User: A tryptophan sits on a strand of my target, a DUF4367 domain-containing protein from Bacillota, in a site made of strands, loops and a helix. My binder is a nanobody, numbered sequentially along its chain.

Target: MGTYVEKPSLKVDWEQYADHATNDSMVKRGINQEMVDSYVANGKALSQGNGKYAFVSRDGVAVVTSNGKLVTTWSSANFDANMLEIVDKLFGKGK

Starting nanobody: DVQLQASGGGSVQAGGSLRLSCVASQNISDMDYMGWYRQVPGSQRERVALIFEDIILYAGSVEGRFTISRDNAKNSIYLQMNNLKPEDSAVYYCRALADGNYWGQGTQVTVSS

A model of the two together, with the target as the first chain:
Amino acid sequence: MGTYVEKPSLKVDWEQYADHATNDSMVKRGINQEMVDSYVANGKALSQGNGKYAFVSRDGVAVVTSNGKLVTTWSSANFDANMLEIVDKLFGKGK
Amino acid sequence: DVQLQASGGGSVQAGGSLRLSCVASQNISDMDYMGWYRQVPGSQRERVALIFEDIILYAGSVEGRFTISRDNAKNSIYLQMNNLKPEDSAVYYCRALADGNYWGQGTQVTVSS
Repeated sequence: MGTYVEKPSLKVDWEQYADHATNDSMVKRGINQEMVDSYVANGKALSQGNGKYAFVSRDGVAVVTSNGKLVTTWSSANFDANMLEIVDKLFGKGK
Repeated sequence: DVQLQASGGGSVQAGGSLRLSCVASQNISDMDYMGWYRQVPGSQRERVALIFEDIILYAGSVEGRFTISRDNAKNSIYLQMNNLKPEDSAVYYCRALADGNYWGQGTQVTVSS
């Protein structure tokens, strides 16, 4: 059973932290900054207690540090069976 | 490239406990998710437990008896296995998903009645 946290007012700091490696990984996965911002804005925030938050939505996931650095992201097009089950457990059988 | 080393298997009587450990060669905070799977000869590997950030999934047959946990400082995940049953006997595998799918070597758990 995972732990939900109150949604923090956290967003990715694209100006400070977006680098070539991050951008290349996003492009390879078909993801742009607007999509990531949507995942953070609309997703349920989950925490490991180590200064990182996973923002999980039906459309994708963004993992962001407390200071606004994007760690990783992937869209629902890239969800495997485990991620689909995780999303179903978080949101229920969604409409 | 991630290397995973699972350990902690062994033989135990029904009702006993074991704790499995899996050490990763890279920071586990960089993985998408990690988990434990098990396999009985002649069957496919089945998911036993999975940890993704704060979300934990358990197979129904082990829920309430097994606990997955993570220690980022030791680059490790664990599976605490309580109230073991003969049907829990299997080879247990640690798994990590990152830019690829990585499996550890299996560790045998044998539960005698």

How do they meet?

Advisor: Every structure and binding effect here is computed, not measured. The target's tryptophan, W74, lies against the binder's D32 in CDR1 and F52 in CDR2. The binder's Y33, Y37 and R47 hydrogen-bond to target N82, while its I55 and L57 rest on the helix around target I86.

User: Is the first trial, binder mutations I55L/D99G, a gain or a loss?

Advisor: Seemingly a loss, by prediction. Before, I55 touches target I86 and L90, and D99 in CDR3 has no stable partner. The variant has no reliable pose, so neither mutation can be singled out.

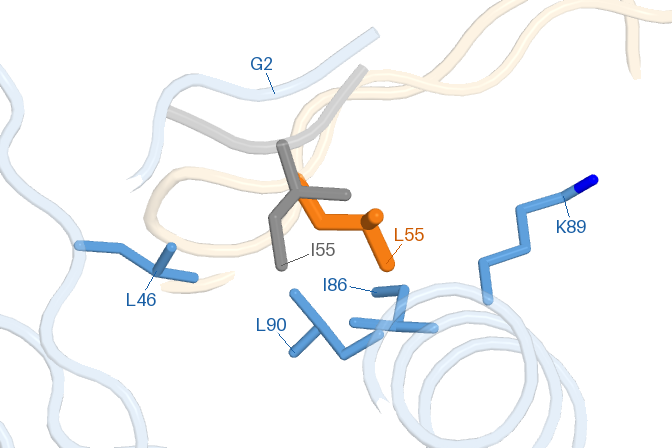
I55L, overlaid on the earlier pose near target L46, I86 and L90, with the old side chain gray, the new one orange and target residues blue. Dashes in these pictures mark polar contacts in a single prediction; a bond that most other predictions lack is treated as absent in the text.

User: Is L50Y/D99Q neutral for binding?

Advisor: No, it's predicted to be detrimental. L50 in CDR2 rests against target N82, where a tyrosine may be too bulky. That is tentative, since D99 also changes and the variant's placement is uncertain.

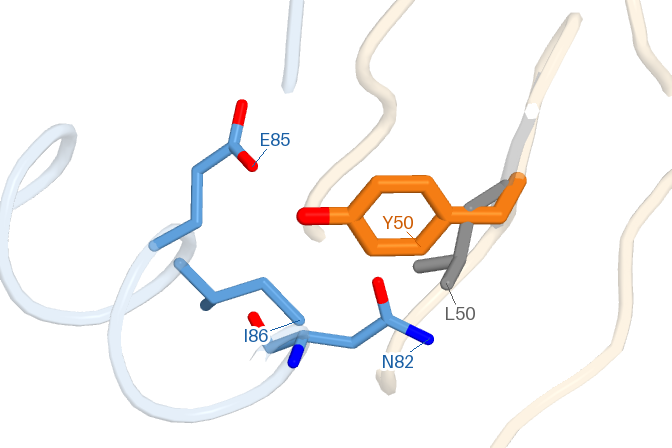
L50Y, overlaid on the earlier pose beside target N82, E85 and I86.

User: Would D32Q/E53F outcompete the best design so far?

Advisor: Yes, by a wide predicted margin, so both mutations carry forward. Q32 keeps the contact with target W74. E53 lay on target L46, Q48 and A54, hydrogen-bonding to Q48. F53 gives up that bond but also reaches target S47, K52, Y53 and V63, and the binder's D54 gains a backbone-to-backbone hydrogen bond with target S47. A ring probably suits this largely nonpolar patch better than a carboxylate, though the mutations share the credit.

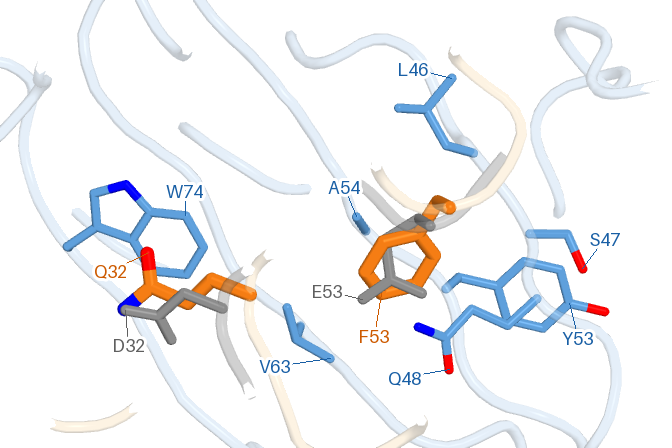
E53F and D32Q with target L46, Q48, A54, V63 and W74.

User: Should S29T/L50Y/I55T be avoided?

Advisor: Yes, predicted binding drops sharply. S29 in CDR1 only grazes the target, but I55 now sits among target L46, I86, K89 and L90, mostly greasy company for a small, polar threonine. Tyrosine at 50 is also suspect, though no dependable pose emerges to settle it.

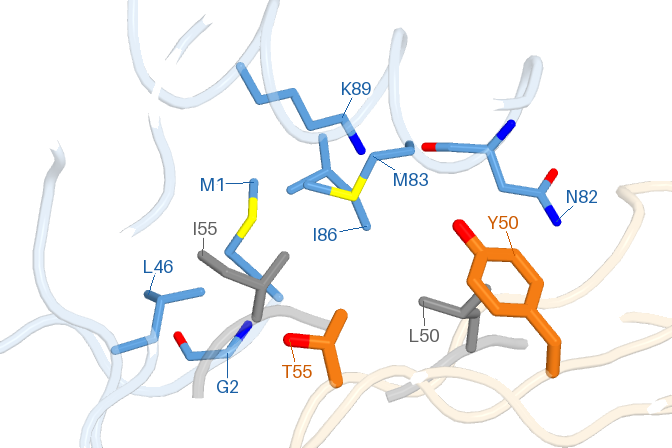
I55T and L50Y near target L46, N82, I86 and K89.

User: Is F53I/L97G favourable?

Advisor: No, it's modelled as unfavourable. I53 retains only target L46, Q48 and A54 from the ring's footprint, and G97 in CDR3 drops a faint contact with target D80. The binder's Y33 also loses its hydrogen bond to D80, and its Q32 leaves target W74. Either mutation could be responsible.

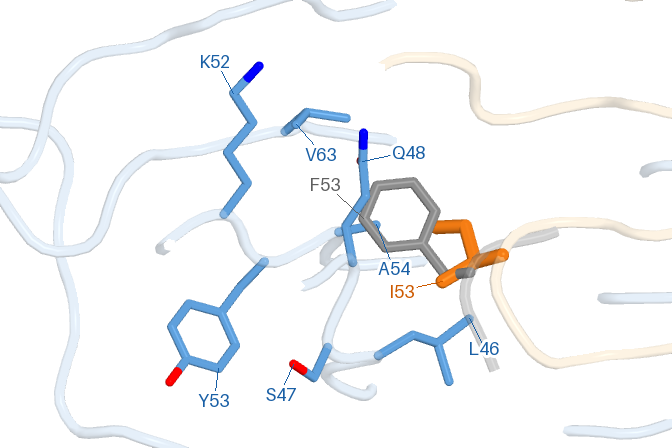
F53I against target L46, S47, Q48, A54 and V63.

User: And D30Y/F53V/D54K, gain or loss?

Advisor: Seemingly neither; the prediction is a wash, and the best design so far stays. Y30 trades a salt bridge with target K52 for contact with target V71. V53 reaches only target L46 and Q48, and K54 exchanges the backbone bond to target S47 for contact with target Y4. New contacts may offset the losses, including those the binder's Q32 makes with target Q48 and V63.

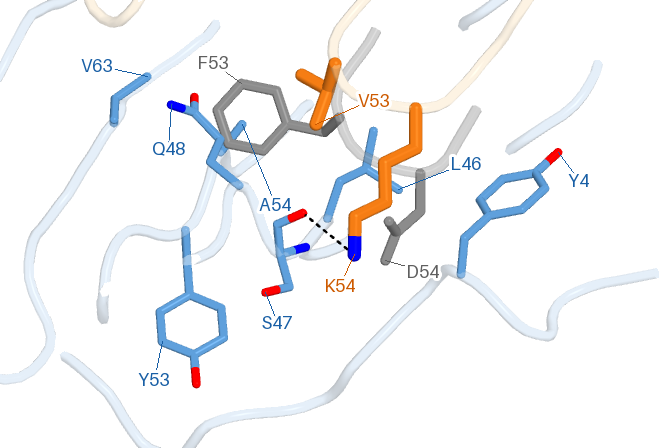
F53V and D54K with target Y4, L46, S47 and Q48.

User: Is S29N a neutral change?

Advisor: No, it's expected to hurt. Serine skims target Q48, N50 and K52, whereas asparagine skims only N50. Elsewhere, the binder's Q32, Y33 and F52 lose packing against target W74, D80 and V56, respectively. Perhaps the amide nudges CDR1 out of position.

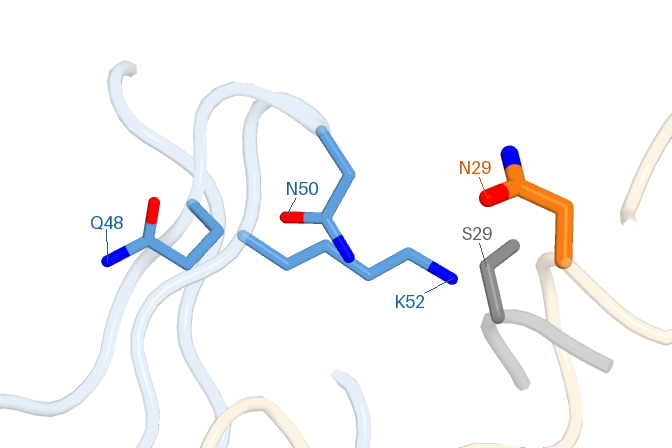
S29N beside target Q48, N50 and K52.

User: Would S29Q/Q32I/L50S beat the best design so far?

Advisor: No, in the model it would lose. Q29 remains peripheral, I32 touches target T72 as well as W74, and S50 swaps packing for a hydrogen bond to target N82. However, the binder's Y37 loses its own bond to N82, and its D54 loses the backbone bond to target S47. The new contacts apparently don't repay that.

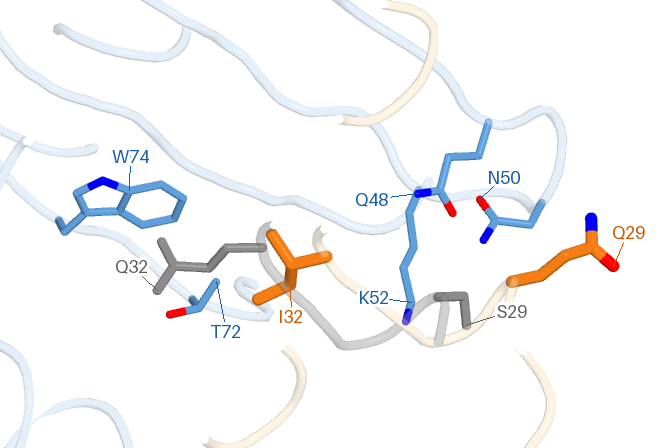
S29Q and Q32I with target Q48, N50, T72 and W74.

User: Should L50M be avoided?

Advisor: Yes, computed binding falls. Methionine keeps the contact with target N82 and adds target I86, while the binder's F52 gains target A54. The contacts don't explain the loss; possibly the more compact, less flexible leucine fits better.

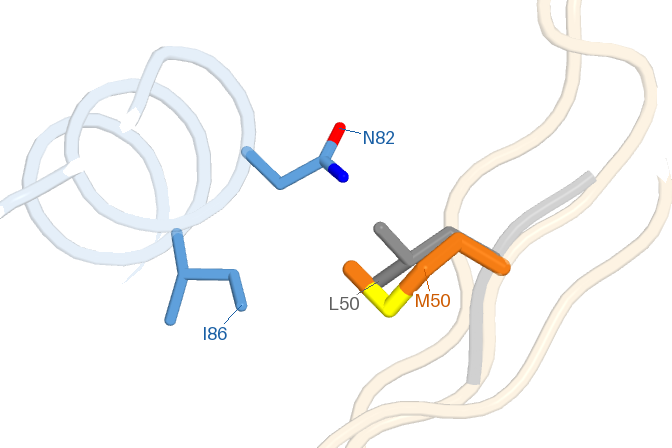
L50M beside target N82 and I86.

User: Is D30E/L50Y a favourable change?

Advisor: No, it's predicted to be strongly unfavourable. E30 keeps the charge but loses the salt bridge with target K52, lying against target V71 instead. Y50 hydrogen-bonds to the backbone of target N82 and reaches target I86. Still, every variant with this tyrosine has lost, which suggests crowding, although it never appears alone.

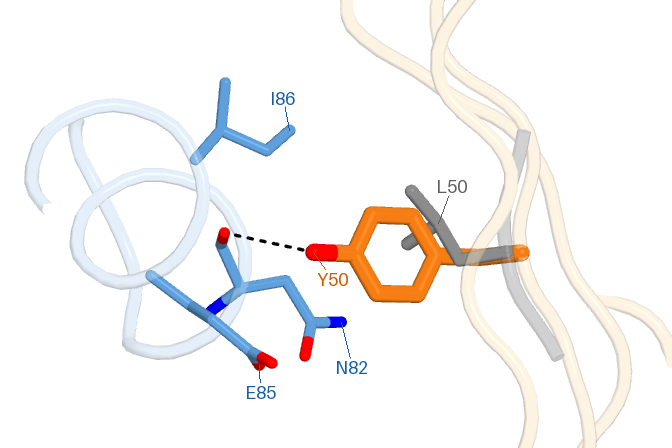
L50Y with target N82, E85 and I86.

User: Does I28L/Y33V/F52L gain or lose?

Advisor: Seemingly a heavy loss, with no trustworthy predicted pose. I28 only brushes target Q48, but Y33 hydrogen-bonds to target D80 and N82, and F52 nestles among target L46, V56, W74, M83 and I86. Valine cannot make those side-chain bonds and leucine lacks the broad ring, so two likely anchors are disturbed together.

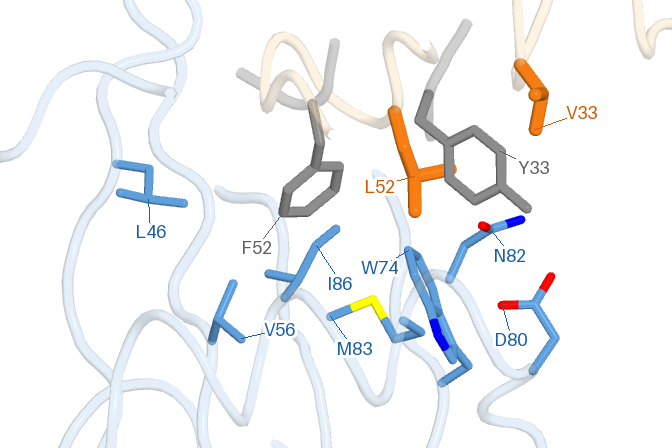
F52L and Y33V with target V56, W74, D80, N82 and I86.

User: Is L97K neutral?

Advisor: No, it's predicted to be beneficial, and it joins the best design so far. Both leucine and lysine make only glancing contact with target D80, so the contacts don't explain the gain. A positive charge near that aspartate might help, even without a salt bridge.

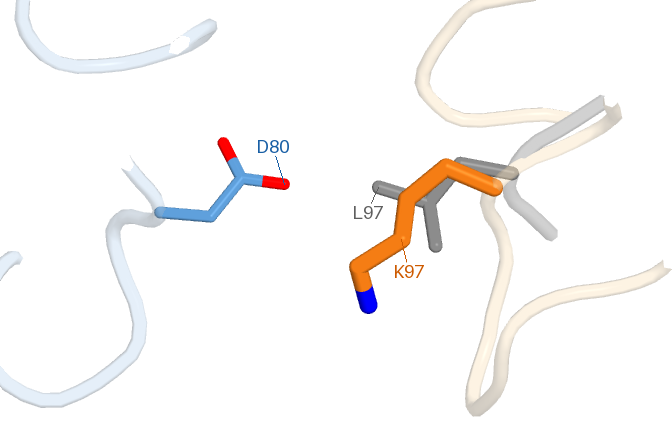
L97K near target D80.

User: Would F53Y outcompete that design?

Advisor: Plausibly not; they look evenly matched in the prediction, so phenylalanine stays. Both rings cover target L46, S47, Q48, Y53, A54 and V63. The binder's S29 backbone and N72 gain hydrogen bonds to target Q48, while its D54 leaves target T3, with no evident net benefit.

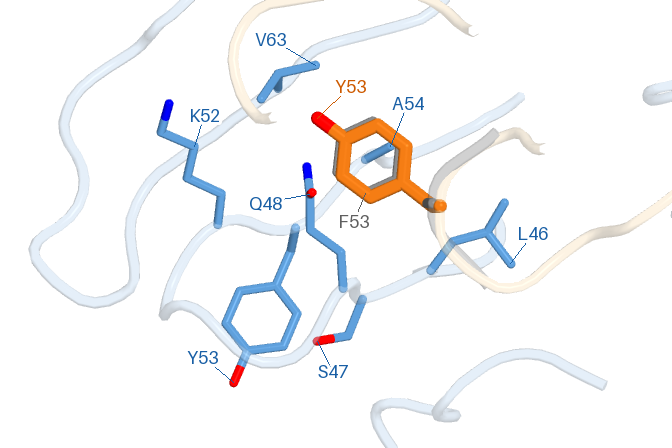
F53Y against target L46, S47, Q48, A54 and V63.

User: Should S29T be avoided?

Advisor: Not necessarily; it's modelled as neutral and isn't carried forward. In the best design so far, the S29 backbone hydrogen-bonds to target K52. Threonine preserves that bond and adds contact with target Q48 and N50, so its extra methyl seems simply tolerated.

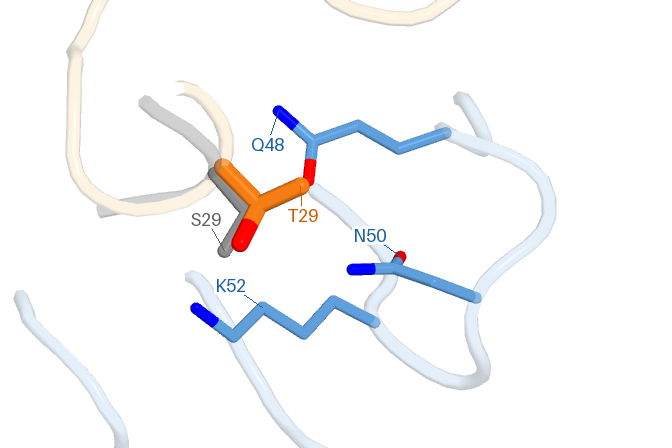
S29T beside target Q48, N50 and K52.

User: Is S29Y/F53G/D54F favourable?

Advisor: No, a large loss is predicted. Y29 touches target N50 but forfeits the bond to target K52. Glycine leaves the ring's patch almost bare, and F54 lies against target M1, G2 and L46 without the backbone bond to target S47. Aromatics added elsewhere apparently cannot replace what is lost.

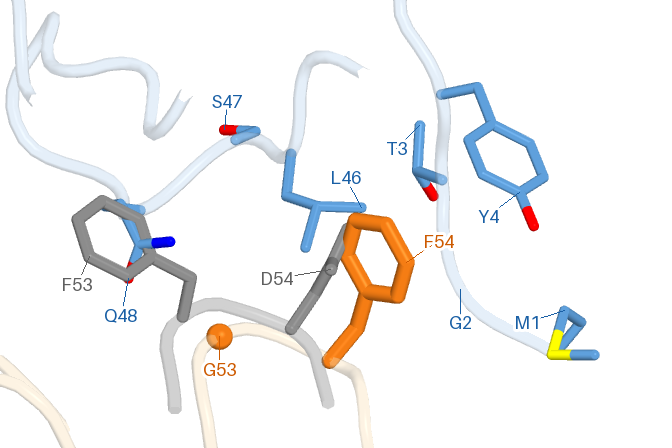
D54F and F53G with target M1, G2, L46, S47 and Q48.

User: Is S29T/F53Y/I55L a gain or a loss?

Advisor: Seemingly a gain, by prediction, and all three mutations enter the best design so far. T29 keeps the bond to target K52, and the tyrosine covers the same patch as phenylalanine. I55 touches only target L46 in the preceding design, whereas L55 also reaches target I86 and L90, linking strand and helix. The other mutations are neutral separately, making leucine the likeliest contributor. But it is never tested alone and loses alongside D99G, so the combination may matter.

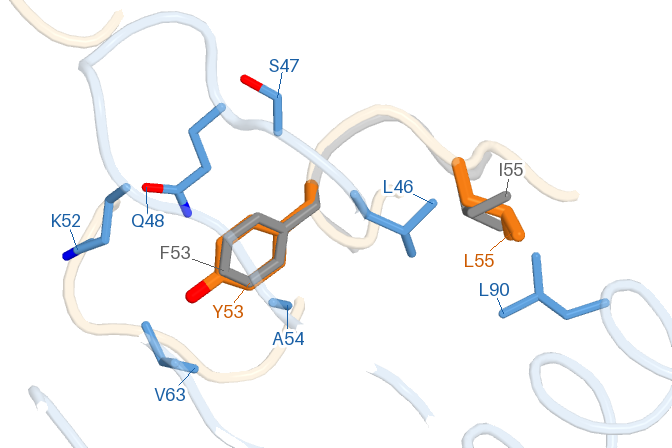
F53Y and I55L with target L46, Q48, A54, V63 and L90.

User: Is Y53L/L55I neutral for binding?

Advisor: No, it's expected to be very detrimental. L53 holds only target L46 and Q48, while I55 keeps target I86 and L90 but exchanges L46 for M1. The binder's F52 also loses target L46 and A54, and its T29 loses the bond to target K52. New salt bridges from binder R95 and D99 to target D80 and R29 don't rescue it, suggesting that packing on the strands matters more.

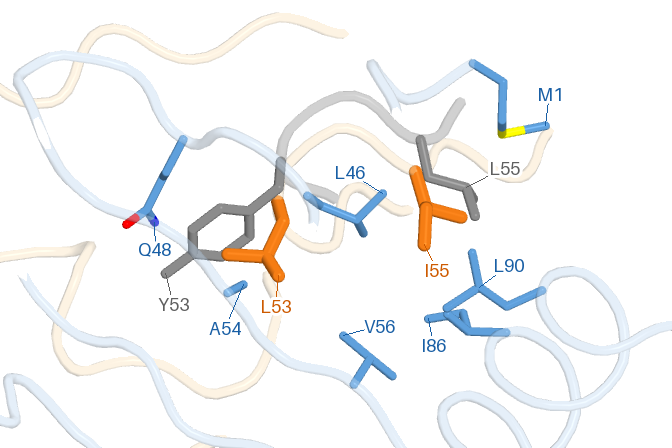
Y53L and L55I with target M1, L46, Q48, I86 and L90.

User: Would D30E/Y53N/R95Q outcompete the best design so far?

Advisor: No, it would lose badly in the model. N53 hydrogen-bonds to the backbone of target L46 but no longer covers target Y53, A54 and V63. The binder's E30 and T29 lose their salt bridge and backbone bond to target K52, and Q95 in CDR3 drops faint contacts with target D80 and N82. Losing both the ring and the hold on K52 probably outweighs the new bond.

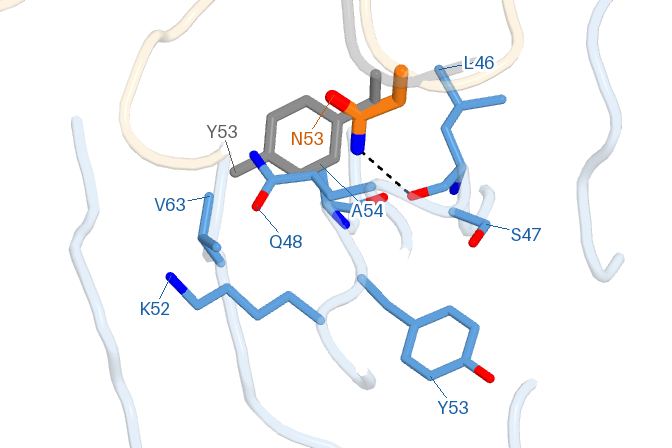
Y53N against target L46, S47, Q48, A54 and V63.

User: Which design is best overall?

Advisor: The one carrying S29T/D32Q/E53Y/I55L/L97K. It is predicted to bind far better than the start, with a confidently modelled interface.

Final nanobody: DVQLQASGGGSVQAGGSLRLSCVASQNITDMQYMGWYRQVPGSQRERVALIFYDLILYAGSVEGRFTISRDNAKNSIYLQMNNLKPEDSAVYYCRAKADGNYWGQGTQVTVSS

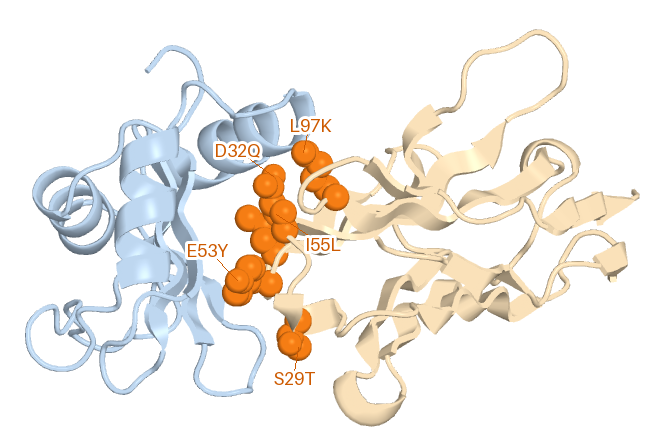
The final complex, with the target pale blue, the binder pale orange and side chains that differ from the start as orange spheres.

User: What does this target want from a binder?

Advisor: The predictions favour a nonpolar core from CDR2: phenylalanine at 52 against target W74 and its neighbours, phenylalanine or tyrosine at 53 over target L46, A54 and V63, and leucine at 55 reaching target I86 and L90.

Around that core, they favour keeping the binder's Y33, Y37 and R47 bonded to target N82, with leucine at 50 alongside. The best design also has glutamine at 32 on target W74, aspartate at 54 pairing backbones with target S47, and lysine at 97 near target D80. Target K52 is held by aspartate at 30 and the backbone at 29, where serine or threonine suits.

They disfavour asparagine at 29 and methionine at 50. With less certainty, because other mutations come along, they also disfavour tyrosine at 50, glutamate at 30, and shrinking the rings at 33, 52 or 53, though one variant with valine at 53 breaks even. Extra contacts alone do not guarantee better predicted binding.